The target was the ubiquinol-cytochrome c reductase iron-sulfur subunit from Pseudomonadota.

Target sequence: MSTFSPSEKARAAGAPVEVDIGDIPVGTMKTVEWRGKPVWIIHRSPEQLAALKTLDPLLADPESKRPGFTPKYAENEARSRKPEIFVCVGICTHLGCSPTSHFETGGGGGMGANWQGGFLCPCHGSTFDLAGRVYKNKPAPDNLEVPPYQYLSDTRIIVGVDEDNKA

Starting minibinder sequence: DMRAFYLRFSNRELRRILRIIETMIRRIQRFLHRTRGSRSFRDRRMRQAGIAILAVLWPNKFQIEDILEARA

Folding the sequences together gives this model.
């Protein structure tokens, strides 16, 4: 028996994904699937946003200048269209493992006394901040990818399409 | 609290624990590498378990290193 539902076939072909972001509590993350990859949508708190600037000296590419990882509208301090919502592909840029979230600040969770929240790739120990920016001296060479996306409303985005990438 | 747990140990004890953790990390990494092309159900489940263990080992390694650096 065939399971040719349109939504399953569209998802397998990499169709854009609409996401409700209004239900993501501040300081937490929602995961959706796009092109068989995890896409993370993080609702960043004011404290998390303020911390981003302080991290620049610790990061390998703090301005996200390397091509191919950041669309033009996200070439900013928060790497996002609107600062409070960060969207990235949850795939480490080293060898493609999926990092784990470590949102607790400070050294209590083992991420270091200056840790301001972010991600750890367990495969080789690369770490990333809450804008997906990789720390210096880690195997991952690049920041996490920001996929094409745009707002449909104040509470909804679509992942996989933007001004330069049409469905 | 992970930091509080490790602060109980001397530098010599922390370095010994760190070597054990690093050995475990290397062994798991080698297994992940050796089995990366295997589609067997057992190998896929063991890789998932290995990744879960690594996710615990790295923060413990970082915490020990942070304490040793602060004591230096």
């Amino acid at each position: 028996m065939s399971t040719f539902s349109p939504s399953e076939k569209a998802r397998a072909a990499g169709a854009p994904v609409e996401v409700d972001i209004g239900d993501i509590p501040v300081g937490t993350m929602k995961t959706v699937e796009w092109r068989g990859k995890p896409v993370w949508i993080i609702h960043r708190s004011p404290e998390q946003l303020a911390a981003l600037k302080t991290l620049d000296p610790l990061l390998a590419d703090p301005e996200s200048k390397r091509p191919g990882f950041t669309p033009k509208y996200a070439e900013n301090e928060a790497r996002s269209r609107k600062p409070e919502i960060f969207v990235c592909v949850g795939i480490c840029t080293h060898l493609g493992c999926s990092p784990t979230s470590h949102f607790e600040t400070g050294g209590g969770g083992g991420m270091g006394a200056n840790w301001q929240g972010g991600f750890l790739c367990p495969c080789h120990g690369s770490t990333f901040d809450l804008a997906g920016r990789v720390y210096k001296n880690k195997p991952a060479p690049d920041n996490l990818e920001v996929p094409p996306y745009q707002y449909l409303s104040d509470t909804r985005i679509i992942v996989g399409v933007d001004e330069d990438n049409k469905a | 609290d992970m930091r509080a747990f490790y602060l109980r140990f001397s530098n010599r004890e922390l370095r010994r624990i760190l070597r054990i953790i690093e050995t475990m990390i290397r062994r798991i990494q080698r297994f992940l590498h050796r089995t990366r092309g295997s589609r067997s159900f057992r190998d896929r489940r063991m890789r998932q378990a290995g990744i879960a263990i690594l996710a615990v080992l790295w923060p413990n390694k970082f915490q020990i290193e942070d304490i040793l650096e602060a004591r230096a």

All structures and binding outcomes described here were computational predictions, not experimental measurements.

The first variant carried F62L, in helix 3 of the binder, where Phe62 lay against target Met111, Leu120 and Thr127. Predicted binding was weaker than for the starting design, which remained the template. Leu62 reached only Met111, and although other contacts also shifted, the lost coverage of the aromatic ring was a plausible cause.

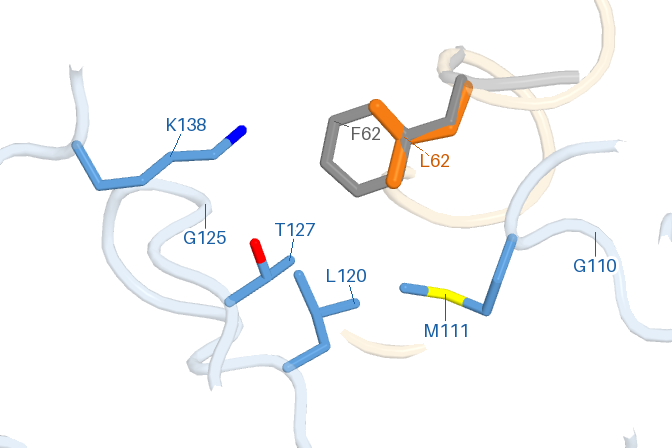
F62L near target Met111, Leu120 and Thr127, with the old side chain in gray, the new one in orange and target residues in blue. Only one of the repeated predictions is pictured each time, with dashes for its possible hydrogen bonds; the text counts only contacts that most of the models share.

N60H replaced a helix 3 asparagine that had no lasting contact with the target. The computed verdict was an improved binder, and this variant became the template. His60 made no lasting contact either, so the contacts did not explain the gain.

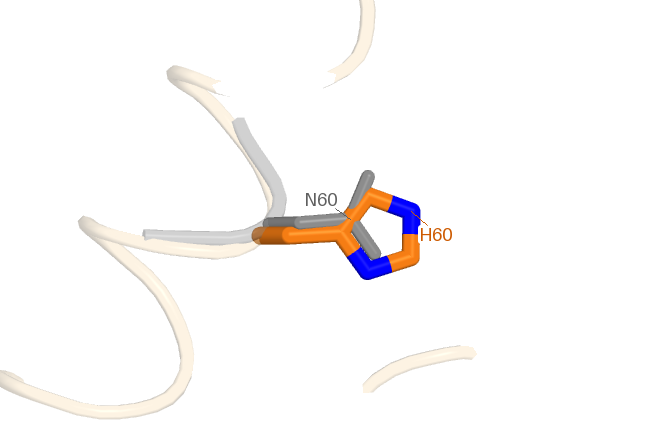
The N60H replacement, with no target residue near enough to be drawn.

L54I altered a helix 3 leucine that rested on target Pro122 and Cys123. Its predicted effect on binding was strongly unfavorable, and the variant could not be placed reliably on the target. Isoleucine matches leucine in size but branches at the beta carbon, which may have spoiled the fit or strained the helix.

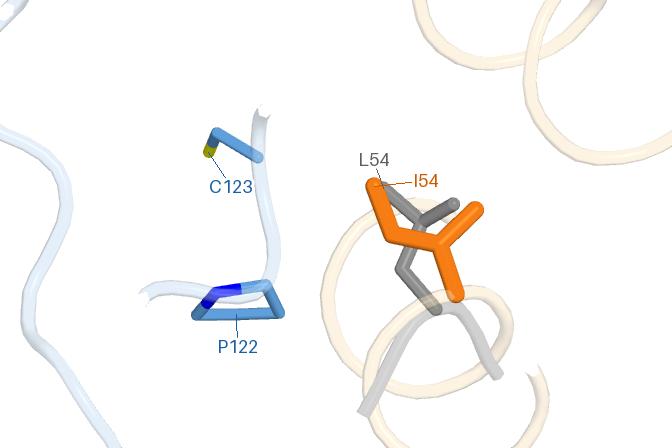
L54I beside target Pro122 and Cys123.

L54M/F62L changed both the leucine on target Pro122 and Cys123 and the phenylalanine on target Met111, Leu120 and Thr127. The modelled grip tightened, and both replacements entered the template. Met54 kept both partners and Leu62 only Met111, while binder Arg3 gained target Gly107 and Ala113, and binder Asp66 gained Gly112. Since F62L alone had hurt, the flexible methionine was the likelier source of the benefit.

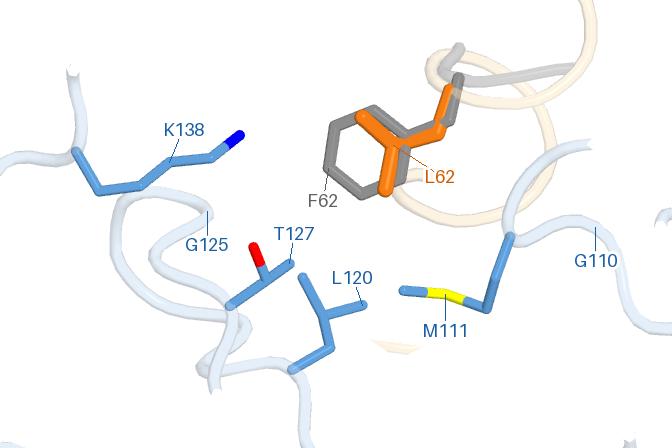
F62L, from L54M/F62L, near target Met111, Leu120 and Thr127.

M2E lay in helix 1, where Met2 leaned on target Gly109 and Gly110 and shared a backbone hydrogen bond with Gly108. Against the template, predicted binding was weaker. Glu2 only grazed Gly110, and binder Gln63 lost its backbone bond to that glycine, though it gained a hydrogen bond to target Gly107. A carboxylate probably suited this glycine-rich loop, with its exposed carbonyls, less well than a nonpolar chain.

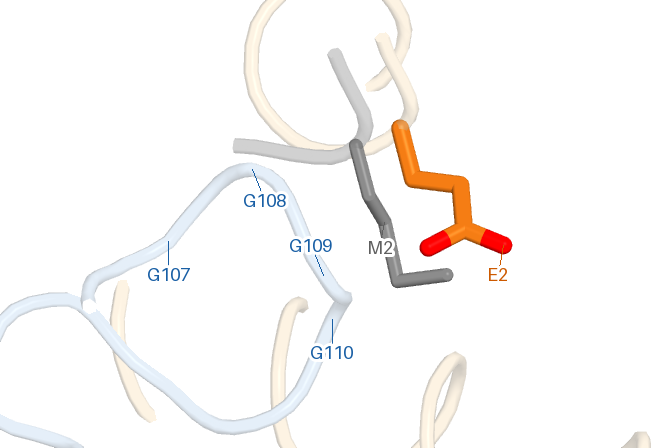
M2E alongside target Gly107 to Gly110.

M54V exchanged the methionine on target Pro122 and Cys123 for valine. The prediction was a severely impaired binder, with no dependable bound arrangement. Valine is short and, like isoleucine, beta-branched, suggesting that the position needed reach without bulk next to the backbone.

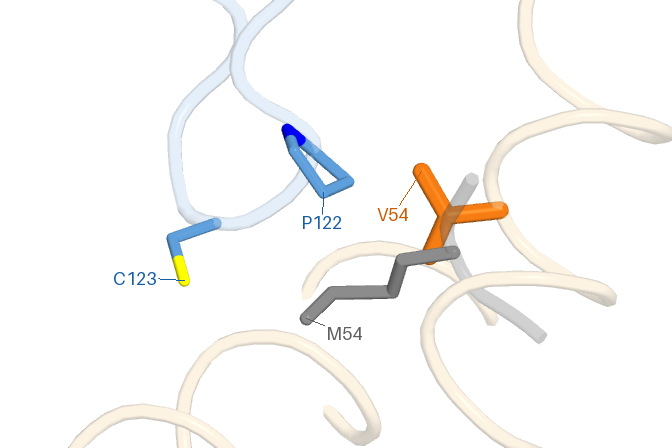
M54V beside target Pro122 and Cys123.

W58Y replaced the helix 3 tryptophan that covered target Leu120, Pro122, His124 and Gly125 and hydrogen-bonded to the Pro122 backbone. The computed effect on binding was unfavorable. Tyr58 touched the same residues but lacked the bond, and binder Ile51 lost contact with Pro122. The indole NH apparently supplied a donor in a place that the tyrosine hydroxyl could not match.

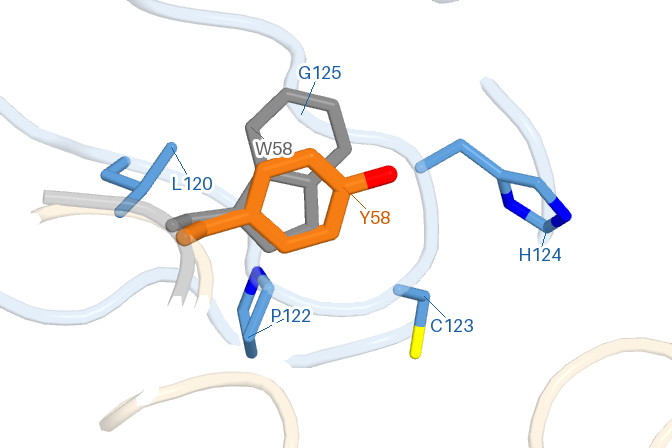
W58Y among target Leu120, Pro122, His124 and Gly125.

I51D/D66Q changed two helix 3 residues: Ile51 touched target Pro122 and Cys123, while Asp66 touched target Gly112 and hydrogen-bonded to the Ala113 backbone. The predicted grip loosened greatly, leaving the binder's position uncertain. A charge at a nonpolar contact or the loss of the aspartate's bond could have been responsible, but the two were not separated.

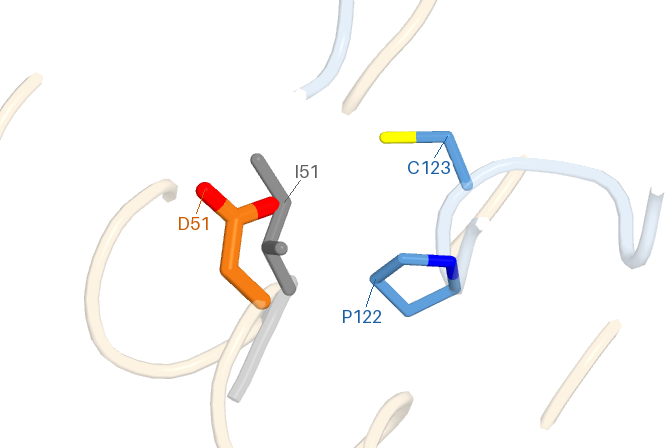
I51D near target Pro122 and Cys123, with the variant superimposed on the template's pose.

M54W/D66Y put aromatic rings in place of the methionine on target Pro122 and Cys123 and the aspartate at target Gly112 and Ala113. Binding was computed to be far weaker than the template's. No reliable complex emerged, and either ring might have been too bulky for its site.

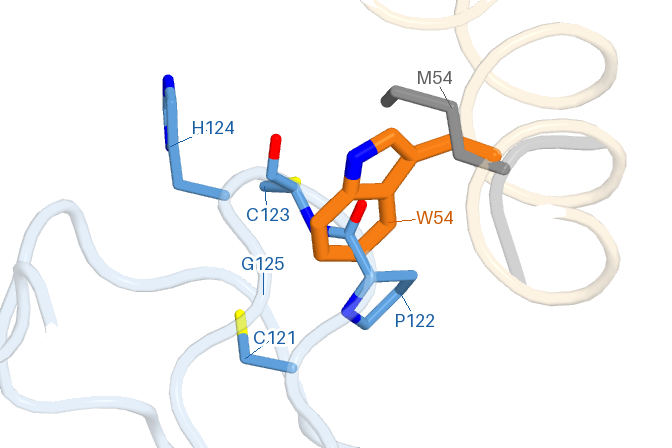
M54W near target Cys121 to Gly125, with the variant superimposed on the template's pose.

D66R changed only the aspartate that met target Gly112 and Ala113. The modelled verdict was a badly impaired binder, again without a settled position. A long, positive side chain probably could not reproduce the short carboxylate's hydrogen bond to the target backbone.

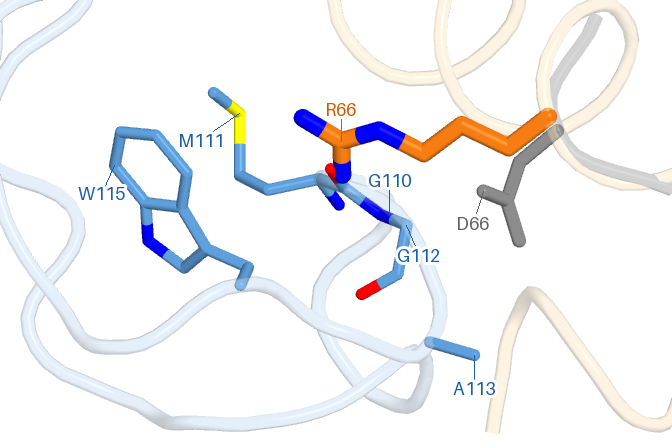
D66R near target Gly112, Ala113 and Trp115, with the variant overlaid on the template's pose.

L62F restored phenylalanine where the binder's leucine touched only target Met111. The predicted effect on binding was about neutral, and the template kept leucine. The ring added target Leu120, Gly125 and Thr127, but binder Arg3 and Asp66 lost packing against the glycine-rich loop, perhaps offsetting the gain. With Met54 present, the choice at position 62 mattered little, which pointed to L54M as the cause of the earlier improvement.

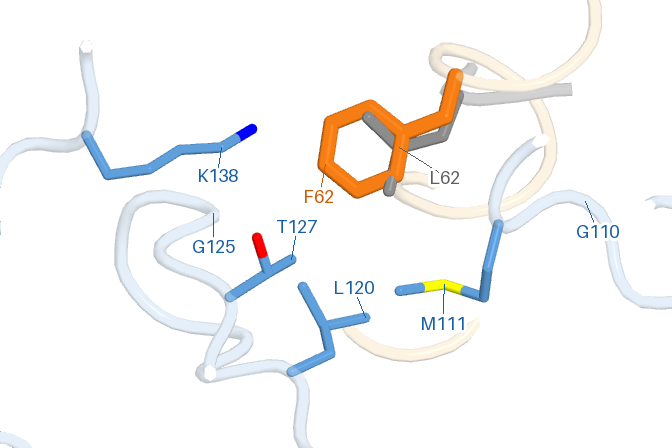
L62F near target Met111, Leu120, Gly125 and Thr127.

Q29K/A55G replaced Gln29 in helix 2, which hydrogen-bonded to the backbone of target Cys123, and Ala55 in helix 3, which sat against target Pro122. The computed grip loosened sharply, and no trustworthy placement was found. Lysine may have disrupted the bond, or glycine may have removed useful packing and softened the helix; the blame could not be apportioned.

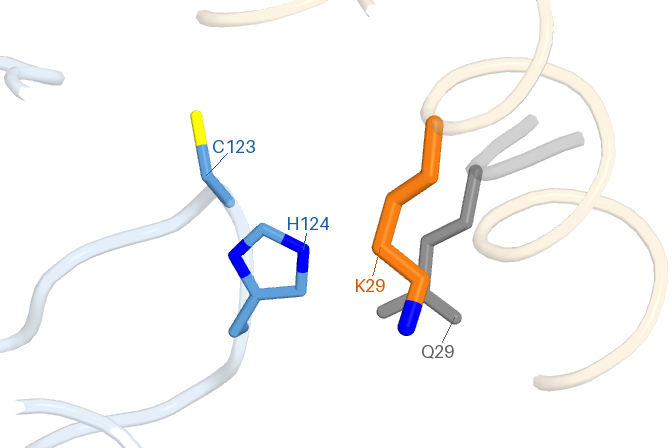
Q29K, from Q29K/A55G, beside target Cys123 and His124.

Q63A shortened a helix 3 glutamine that lay against target Gly110 and shared a backbone hydrogen bond with it. Predicted binding was far stronger, and the variant became the template. Ala63 kept both interactions, and no new contact accounted for the gain. A small, helix-favoring residue may have let the two backbones meet at lower cost.

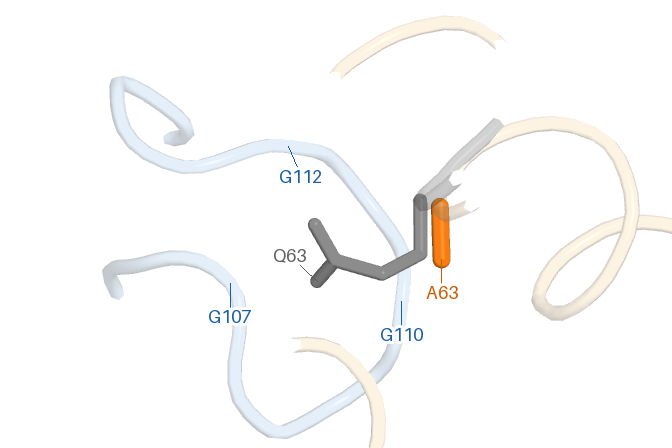
Q63A near target Gly107, Gly110 and Gly112.

P59L replaced the helix 3 proline that touched target Leu120. The variant was predicted to be a much poorer binder. Leu59 met target His102 and Met111 instead, while binder Met2 lost target Gly109 and binder Arg3 lost its backbone bond to Gly107. The larger side chain seemed to disturb the seating of the neighboring loop.

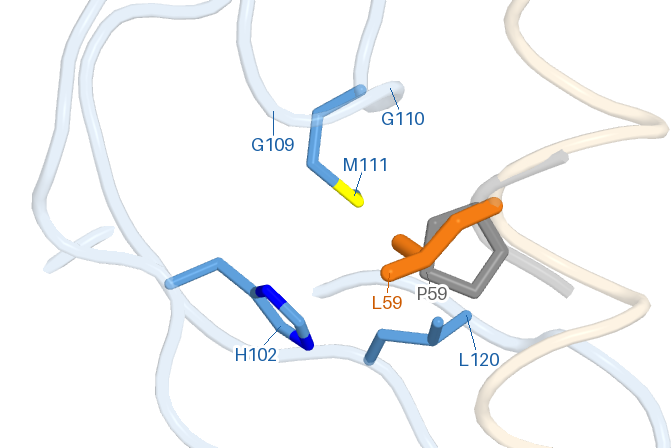
P59L among target His102, Met111 and Leu120.

P59Q put a polar side chain in place of the same proline on target Leu120. The modelled effect on binding was strongly unfavorable. Gln59 touched target His102 and hydrogen-bonded to the Gly109 backbone, but the Leu120 contact and binder Met2's hold on Gly109 again disappeared. Both replacements suggested that proline's compact shape was worth more than the contacts a longer chain could find.

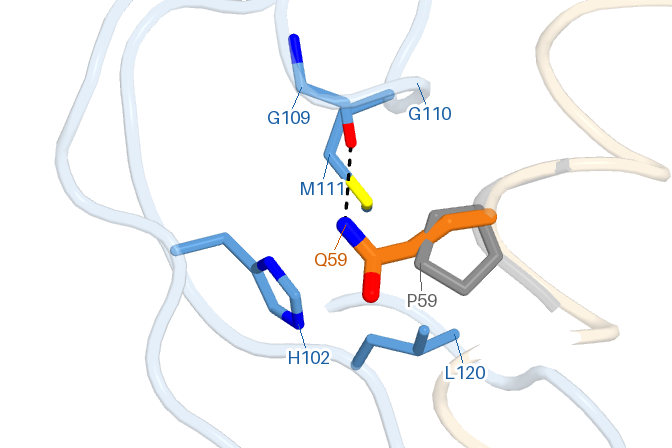
P59Q among target His102, Gly109 and Leu120.

R3H/Q29N altered helices 1 and 2. Arg3 touched target Gly107 and Ala113, with a backbone bond to the former, while Gln29 bonded to target Cys123 and touched His124. The predicted grip loosened greatly. His3 lost only Ala113, and Asn29 kept both interactions, so the contacts hardly explained a decline of this size, and neither replacement could be singled out.

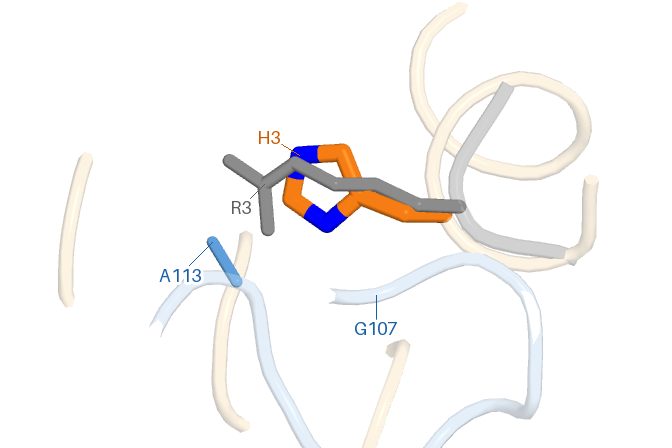
R3H, from R3H/Q29N, near target Gly107 and Ala113.

M54Q substituted a polar chain of similar length for the methionine on target Pro122 and Cys123. Computed binding was far weaker than the template's. Gln54 touched Pro122 and hydrogen-bonded to its backbone, but lost Cys123. Taken with the branched variants, this implied that the site required both nonpolar character and a suitable shape.

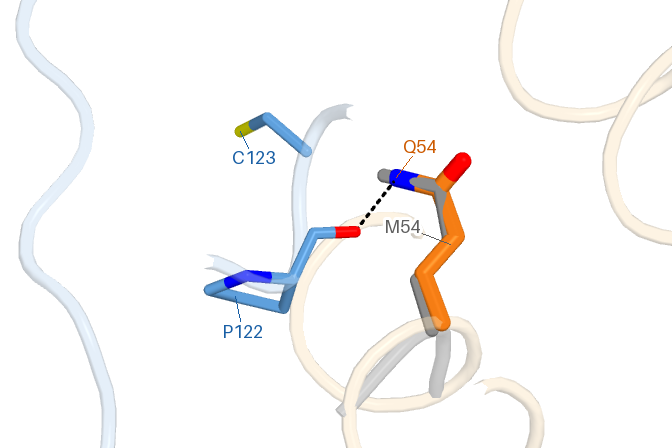
M54Q beside target Pro122 and Cys123.

D1H/R3P changed the binder's amino terminus, where Asp1 brushed target Gly107 and Gly108, and Arg3 bonded to Gly107 and reached Ala113. The predicted verdict was a severely impaired binder. His1 touched Gly108 and Pro3 touched both glycines, but the backbone bond was gone, and binder Met2 and Ala63 lost target Gly110. Proline's lack of an amide hydrogen offered a likely reason, although His1 could have contributed.

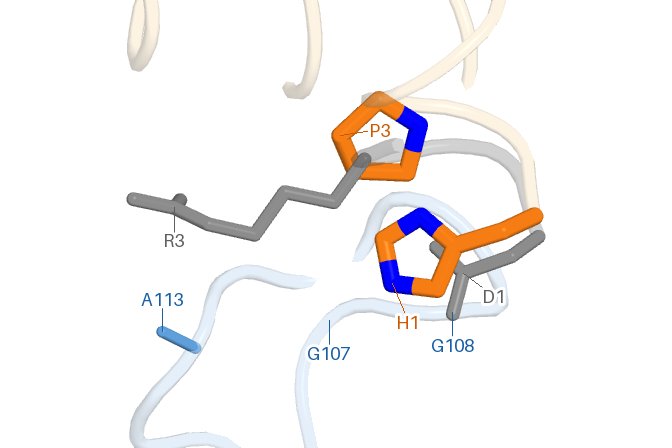
D1H/R3P near target Gly107, Gly108 and Ala113.

A63M enlarged the binder alanine that lay against target Gly110 and shared a backbone bond with it. The computed effect on binding was strongly unfavorable. Met63 still touched Gly110 but lost the bond, and binder Met2 lost its interactions with target Gly108 to Gly110. As glutamine had also fared worse than alanine, a long side chain here probably crowded the loop.

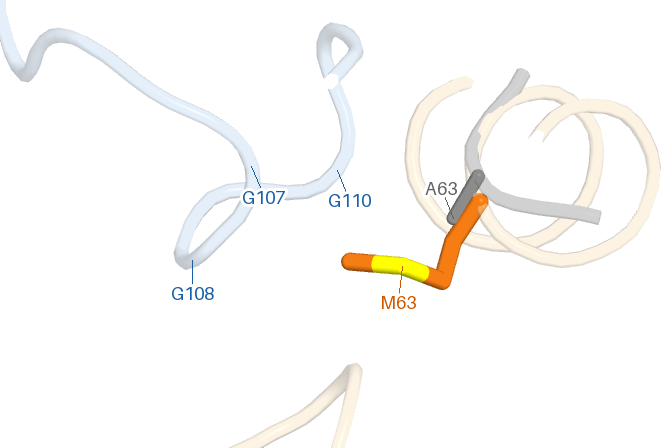
A63M near target Gly107, Gly108 and Gly110.

The best design overall was the Q63A variant, which carried L54M/N60H/F62L/Q63A. It was predicted to bind far better than the starting design, through a confidently modelled interface.

Final sequence: DMRAFYLRFSNRELRRILRIIETMIRRIQRFLHRTRGSRSFRDRRMRQAGIAIMAVLWPHKLAIEDILEARA

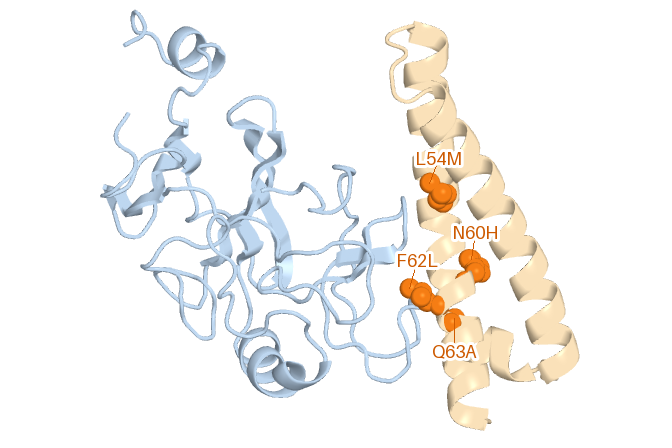
The whole final complex, with the target in pale blue, the binder in pale orange and the side chains that differ from the start as orange spheres.

The predictions favored a binder that engaged two target loops through close packing and hydrogen bonds to their backbones. Around target Pro122 to His124, they preferred binder Trp58 for its broad ring and hydrogen-bond donor, and a flexible, nonpolar methionine at position 54, with compact Pro59 on nearby target Leu120. Binder Ile51, Ala55 and Gln29 completed this patch, although they were changed only in paired replacements.

Along target Gly107 to Ala113, the predictions favored binder Met2 for nonpolar packing, a small alanine at position 63 and a hydrogen-bonding aspartate at position 66; support for Arg3 came only from paired replacements. Position 62 accepted leucine or phenylalanine once Met54 was present, and His60 helped without a lasting contact. The changes to avoid were beta-branched or polar residues at position 54, tyrosine at 58, longer chains at 59 or 63, glutamate at 2 and arginine at 66. In these models, a new contact seldom compensated for disturbing the hydrogen bonds to the target's backbone.